Target, small ribosomal subunit protein uS8 from Campylobacter fetus subsp. fetus: MINDLISDGLTRIRNASMRRLDTTKLLHSNVVEATLKILANKSYIESYNVVEEGNKKFINVVLKYDERGRSVINELKRVSKPGRRVYQGRDEIKRFKNGYGTIIVSTSKGVLSNDEAHKAGVGGEVLCTVW
Starting binder, a minibinder of 94 residues: SRLTIPQIITIFMVGMVEAHERQTSRGGRMKVLNAARRIERALANGDKASFVREVVEANSQLNREDAERLYDAMNARRKYWVMRLKMMIRRFEQ

The target sequence shown may be a single domain of uS8, a protein of the small ribosomal subunit. The patch the binder was placed against had three parts. Strands supplied T23, K25, E46, S47, Y48, N49, N60 and V62. Loops supplied R20, L21, D22, L63, K64, Y65, D66, E67, G69 and R70. A helix added R19. It was a mixed surface: acidic D22, E46, D66 and E67 lay among basic R19, R20, K25, K64 and R70, with a polar stretch at S47 to N49 and a few greasy spots such as L21 and V62.

The starting binder met this patch mainly with its first and fifth helices. On helix 1, T10 hydrogen-bonded to target S47 and packed against N49 and V62, M13 lay against D22 and V62, and V14 against T23 and N60. On helix 5, Y80 hydrogen-bonded to E46 and to the backbone of Y65, W81 packed on E46, and M83 on E67 and G69. R84 formed a salt bridge with D22, hydrogen-bonded to the backbone of L63 and packed on Y65. Further along, M87 packed on Y65, M88 on D22 and R91 on L21. Just before helix 5, loop residue R77 paired with E46, though it also sat near the like charge of K64.

The structures shown here, and every verdict on binding, came out of a structure prediction model and the score it gave each interface; nothing was measured. Whether any of these designs binds in reality is unknown. Each candidate was compared with the best design so far, which I call the reference, and the starting binder was the first reference.

Candidate 1: R84Y

This candidate was predicted to bind far worse than the reference, which stayed as it was. In the reference, R84 on helix 5 held a salt bridge with target D22, a hydrogen bond to the backbone of L63 and packing against Y65. With tyrosine there, the model could not settle on a trustworthy placement, so there were no new contacts to read. The likely reason is charge: tyrosine is neutral and could not replace the salt bridge to D22.

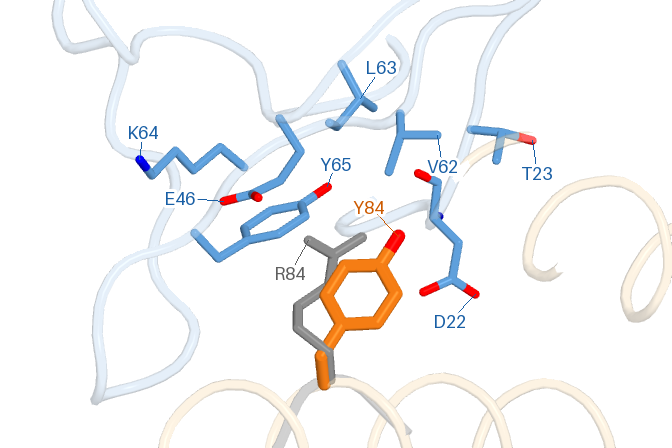
Close-up of R84Y, laid onto the earlier design's pose, with the old side chain in gray, the new one in orange and target residues including D22, L63 and Y65 in blue. These views use one predicted model apiece and draw its polar contacts as dashes; the discussion ignores those that don't recur across predictions.

Candidate 2: Y80A

The substitution of Y80 with alanine was far inferior by the score, and the reference did not change. Y80, also on helix 5, had reached two places on the target, with hydrogen bonds to E46 and to the backbone of Y65. Alanine's side chain is a single methyl group, which can make neither bond. The model again gave no dependable pose, and the loss of those two polar links probably contributed.

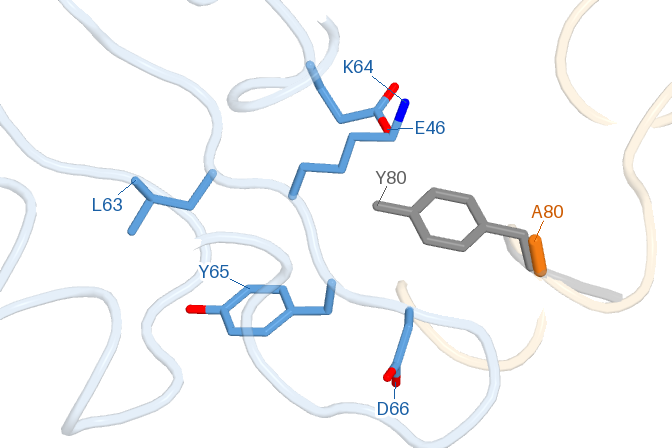
Close-up of Y80A, laid onto the earlier design's pose, with target residues including E46 and Y65.

Candidate 3: M83N

By the score, this candidate was far inferior to the reference, which was kept. M83 sat one helical turn beyond Y80, where its long, flexible, greasy side chain lay over target E67 and G69. Asparagine is shorter and polar. The prediction lost its confident placement of the complex, perhaps because the shorter polar group could not restore the packing that methionine had supplied.

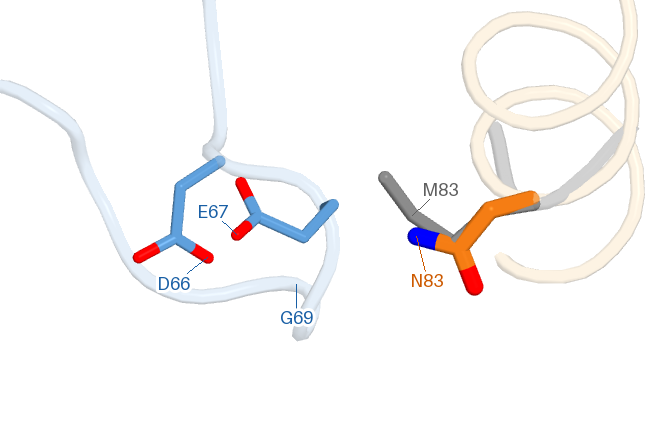
Close-up of M83N, laid onto the earlier design's pose, with target residues D66, E67 and G69.

Candidate 4: P6S

Here the candidate was predicted to bind better than the reference, so P6S was carried forward and the design bearing it became the new reference. Position 6 lies near the start of helix 1, at the edge of the site. The proline had made only slight contact with target S47; the serine made similarly light contact with S47, Y48 and N49. Next door, Q7 gained a hydrogen bond from its own backbone to N49 and packed against that residue too. A small polar side chain probably suited this polar stretch of the target better than proline did.

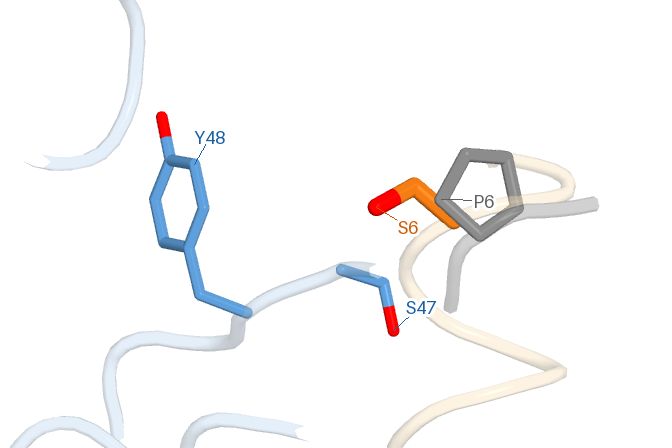
Close-up of P6S beside target residues S47 and Y48.

Candidate 5: M87Y

Tested on the new reference, this candidate was predicted to bind far worse, and it was set aside. M87, near the far end of helix 5, had packed against target Y65. The tyrosine that replaced it lost that packing and only grazed G69. Its rigid ring may simply have fitted the space less well than the flexible methionine, although two aromatic rings, Y87 and Y65, might have been expected to get along.

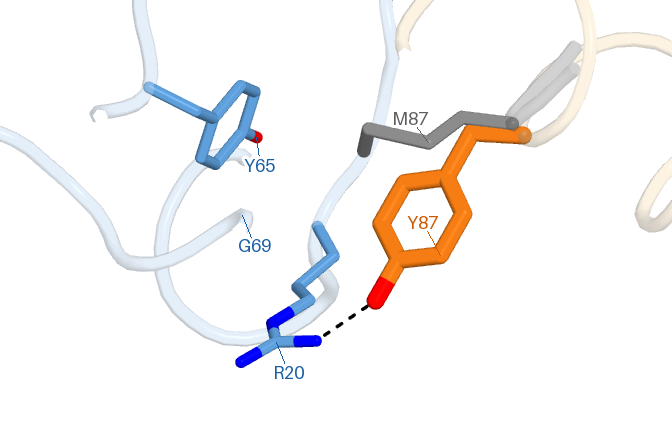
Close-up of M87Y near target residues R20, Y65 and G69.

Candidate 6: Q7R

The score placed this substitution far below the reference, which stayed in place. Q7 had contributed its backbone hydrogen bond and some packing, both to target N49. Arginine kept no more than a faint touch on N49. Changes also appeared further off: T10 no longer packed on Y48 or N60, and R84 lost its salt bridge with D22, while M83 picked up packing on Y65. The larger, charged side chain perhaps disturbed the close approach at N49, and the one gain did not make up for the losses.

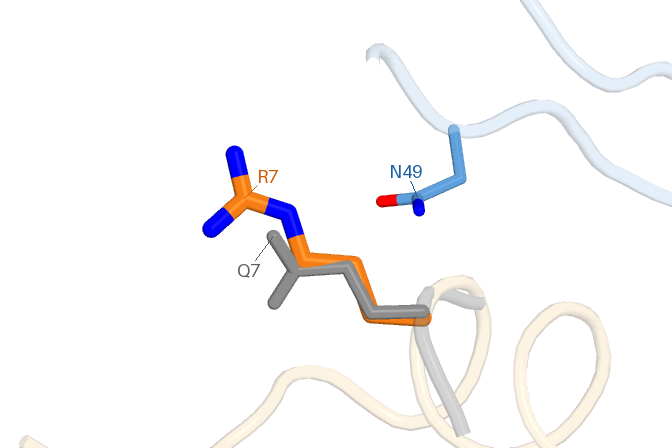
Close-up of Q7R beside target residue N49.

Candidate 7: T10Q

This one, too, was predicted to bind far worse, and the reference was unchanged. T10 was a central contact of helix 1: it hydrogen-bonded to target S47 and packed among Y48, N49, N60 and V62. Glutamine is also polar, yet the model found no placement it could stand behind. Since both side chains can hydrogen-bond, the difference was more likely one of size, with the longer glutamine poorly matched to a space that threonine filled.

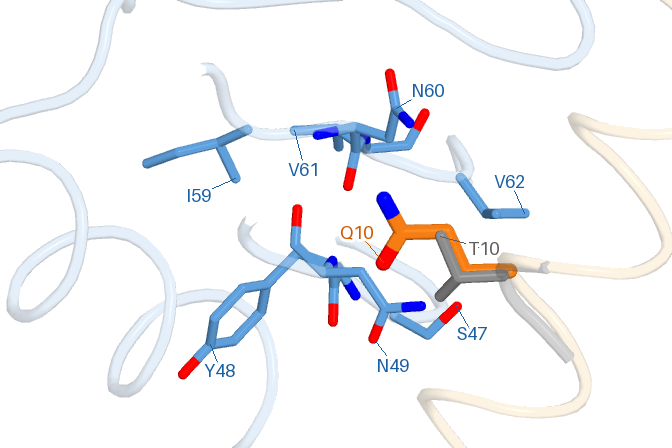
Close-up of T10Q, laid onto the earlier design's pose, with target residues including S47, Y48, N49, N60 and V62.

Candidate 8: M13G

The glycine candidate was far inferior by the score, and it was not carried forward. M13, one turn along helix 1 from T10, had packed on target D22 and V62. Glycine has no side chain beyond a hydrogen atom, and all that remained was a light brush with T23. Elsewhere M87 gained packing on R20, but that did not rescue the prediction. The missing greasy bulk over V62 is the plainest explanation.

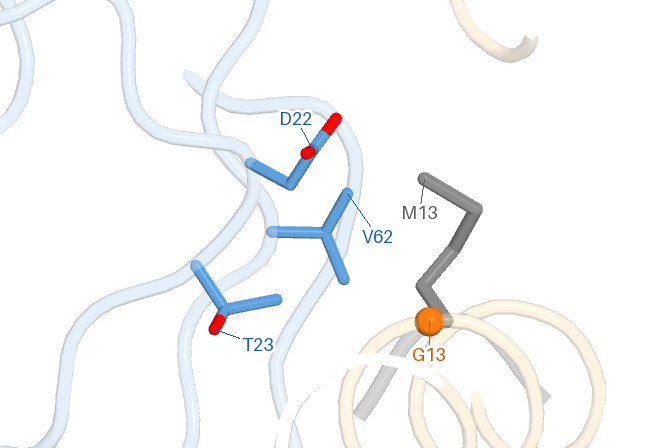
Close-up of M13G with target residues D22, T23 and V62.

Candidate 9: M83P

Back at position 83, proline was predicted to bind worse than the reference, plainly so but without the large drop seen with asparagine on the earlier reference. The reference was kept. In it, M83 packed on target E67; P83 held no lasting contact with the target. R84, its neighbor, gained packing on D22. As with asparagine, the loss of methionine's long greasy side chain could account for the result, and proline is also a poor fit inside a helix.

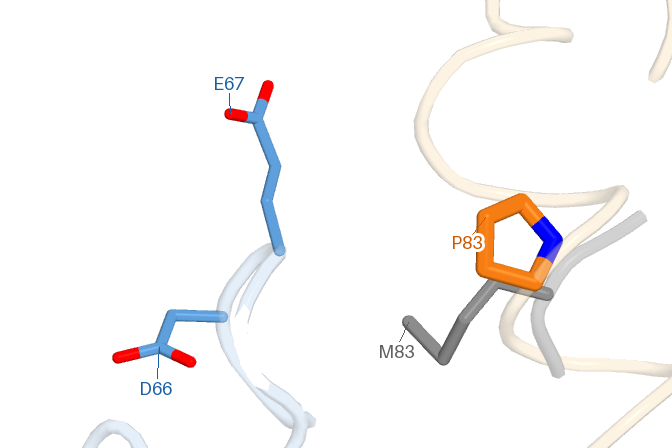
Close-up of M83P with target residues D66 and E67.

Candidate 10: R84Y

This repeated the first substitution, now on the reference carrying P6S, and it was again far inferior by the score. The reference stood. R84 still had its salt bridge with target D22, its hydrogen bond to the backbone of L63 and its packing on Y65, and with tyrosine the model again gave no reliable pose. The improvement at position 6 had not made the loss of positive charge at position 84 tolerable.

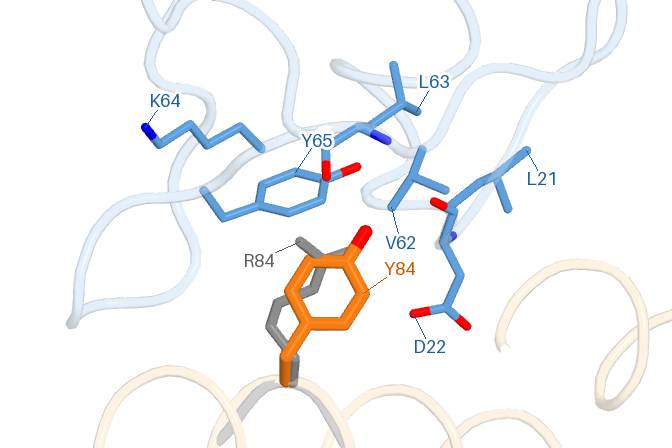
Close-up of R84Y on the later reference, laid onto the earlier design's pose, with target residues including D22, L63 and Y65.

Candidate 11: R84M

Methionine at the same position was predicted to bind far worse, leaving the reference as it was. Methionine is long and flexible, so it could in principle have packed on target Y65. It carries no charge for D22, however, and cannot hydrogen-bond to the backbone of L63 as arginine did. No confident placement came back, which suggests that greasy length alone was not enough here.

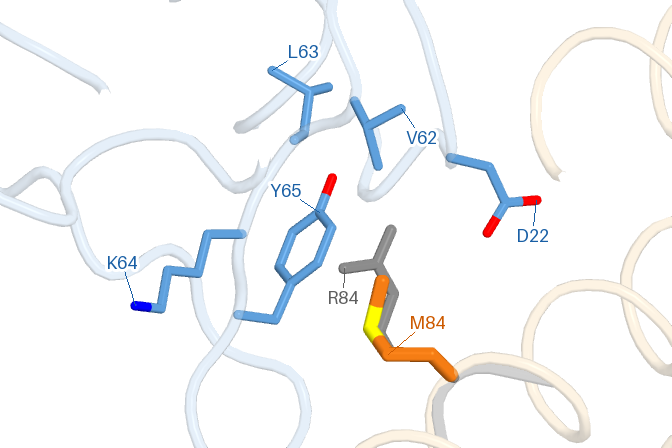
Close-up of R84M, laid onto the earlier design's pose, with target residues including D22, L63 and Y65.

Candidate 12: R91A

Substituting alanine for R91 made the candidate far inferior by the score, and the reference was retained. In that reference R91, toward the end of helix 5, did more than in the starting design: it packed on target L21, hydrogen-bonded to the backbone of R20 and formed a salt bridge with D22. A91 kept no lasting contact, and M88 nearby lost its packing on D22. Alanine offers neither the charge nor the reach of arginine, which probably explains much of the drop.

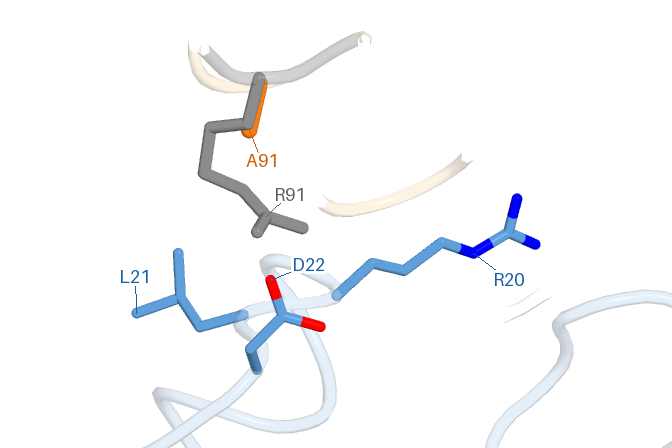
Close-up of R91A with target residues R20, L21 and D22.

Candidate 13: R84E

Reversing the charge at position 84 gave a candidate predicted to bind far worse, and the reference did not move. Where R84 had paired with target D22, glutamate would have set one negative charge near another. The model produced no pose worth trusting. Repulsion from D22 is a reasonable inference, though the neutral tyrosine and methionine had fared badly too, so losing the positive charge may already have been enough.

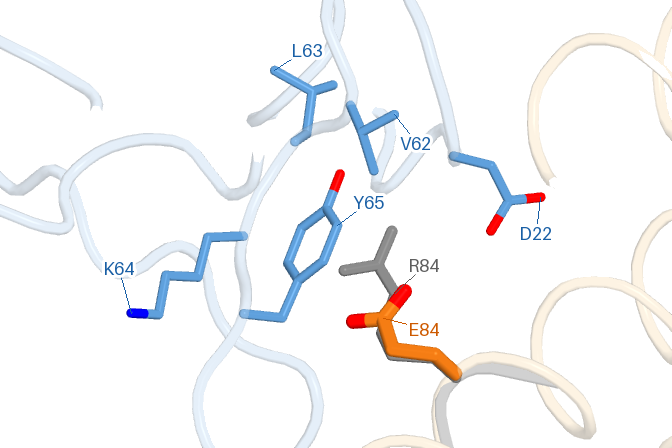
Close-up of R84E, laid onto the earlier design's pose, with target residues including D22, L63 and Y65.

Candidate 14: Y80Q

Glutamine in place of Y80 was far inferior by the score, and the reference was kept. Y80 was hydrogen-bonded to target E46 in this reference. Glutamine can also form hydrogen bonds, but it lacks the aromatic ring, and the prediction no longer settled on a confident arrangement. Polarity by itself was apparently not sufficient; the size and ring of tyrosine seemed to matter as well.

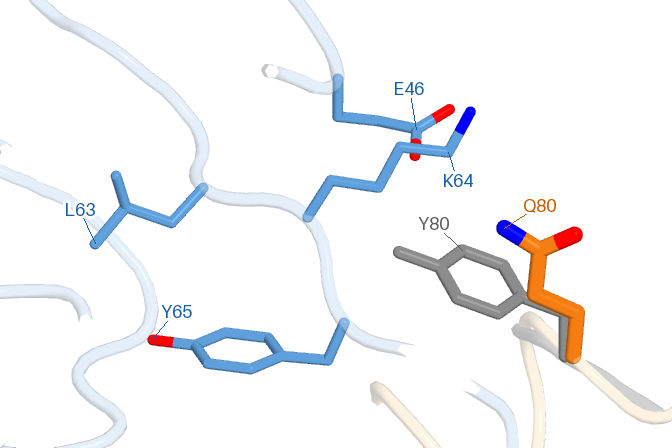
Close-up of Y80Q, laid onto the earlier design's pose, with target residues including E46 and Y65.

Candidate 15: R26K

This substitution left the predicted binding about the same, and the reference was not replaced. R26 lies on helix 2, away from the interface, and neither the arginine nor the lysine held any lasting contact with the target. Both are positively charged, so a conservative swap at a position facing away from the site would be expected to change little.

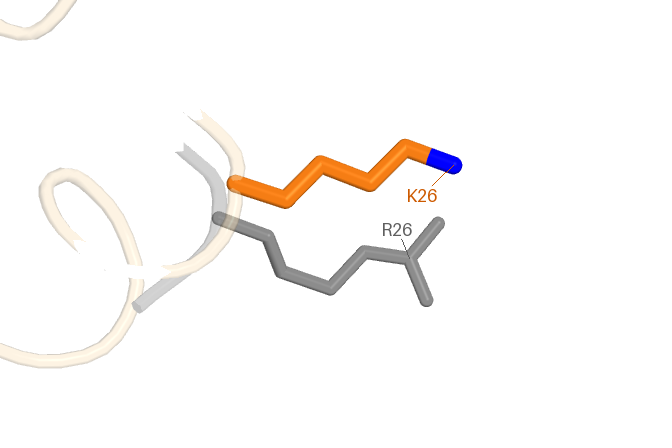
Close-up of R26K, with no target residue near enough to be drawn.

Candidate 16: M87R

Arginine at position 87 was superior by the score, and this candidate became the new reference, carrying both P6S and M87R. M87 had packed on target Y65. R87 instead packed on R20 and G69 and hydrogen-bonded to the backbone of G69, even though it sat close to the like charge of R20. On helix 1, E18 gained a salt bridge with K25, while Q7 lost its backbone hydrogen bond and packing at N49. Arginine's length and its capacity to hydrogen-bond probably outweighed the awkward charge.

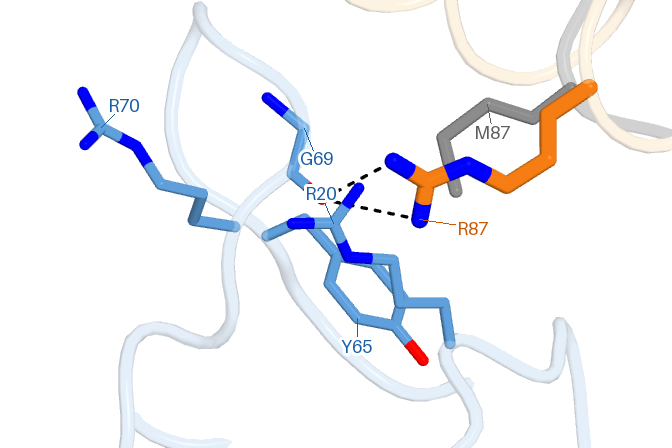
Close-up of M87R with target residues R20, Y65, G69 and R70.

Candidate 17: R87D

Aspartate at the newly changed position was predicted to bind far worse, so R87 stayed in the reference. Charge alone would not have foretold this, since a negative group near target R20 might have looked attractive. But aspartate is much shorter than arginine, and it may not have reached far enough to replace the packing on R20 and G69 or the hydrogen bond to the backbone of G69. With no confident pose, that remains a guess.

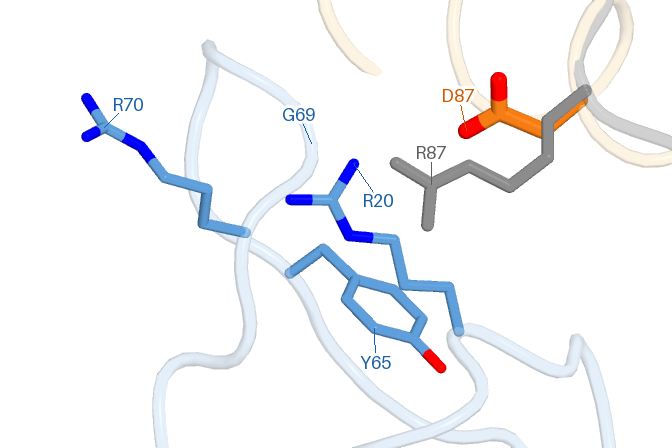
Close-up of R87D, laid onto the earlier design's pose, with target residues R20, Y65, G69 and R70.

Candidate 18: Y80W

Tryptophan at position 80 was far inferior by the score, and the reference held. This time there was a pose to examine. W80 kept the hydrogen bond to the backbone of target Y65 and packed on E46, but the hydrogen bond to E46 was gone. Q7 regained packing on N49, and R84 gained a hydrogen bond to the backbone of D22, while M83 lost its packing on G69. The missing bond to E46 may be part of the reason, but these mixed contacts do not fully explain so large a drop.

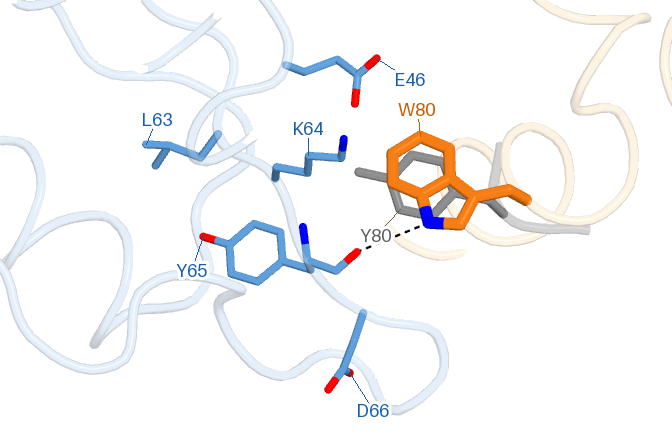
Close-up of Y80W with target residues including E46 and Y65.

What this target wants

The best design overall was the reference carrying P6S and M87R, and it was predicted to bind far better than the starting binder.

Final binder: SRLTISQIITIFMVGMVEAHERQTSRGGRMKVLNAARRIERALANGDKASFVREVVEANSQLNREDAERLYDAMNARRKYWVMRLKRMIRRFEQ

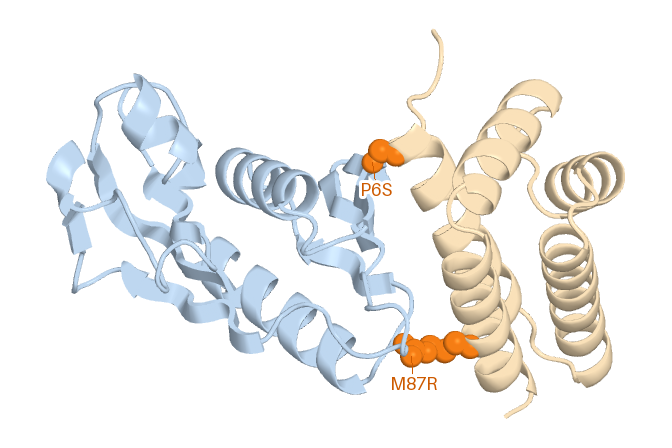
The whole final complex, with the target in pale blue, the binder in pale orange and the side chains that differ from the start as orange spheres.

The predictions favor a binder that puts two helices on this patch and keeps a few demanding positions intact. Position 84 should be arginine, facing D22, L63 and Y65: tyrosine, methionine and glutamate all failed there, and lysine was not tried. Position 91 also favors arginine over alanine, beside L21 and the neighboring loop. Position 80 wants tyrosine, which joins an aromatic ring to a hydrogen bond with E46; alanine, glutamine and tryptophan each fell far short.

On helix 1, position 10 favors compact, polar threonine over longer glutamine, and position 13 favors a greasy side chain such as methionine over bare glycine. Position 83 prefers methionine to asparagine or proline. At the edge of the polar stretch, serine was favored over proline at position 6, and arginine at position 7 was best avoided.

Position 87 favors long arginine, which can reach G69, over methionine, tyrosine or aspartate. The nearby R20 did not rule out a positive charge, nor did it make a short negative one welcome. The new salt bridge between E18 and K25 appeared alongside M87R and was never tested alone, so its own worth is uncertain. R77, W81, V14 and M88 also touch the target in the final model, but none was substituted, so their importance is untested. Away from the site, as at position 26, a conservative swap is expected to matter little.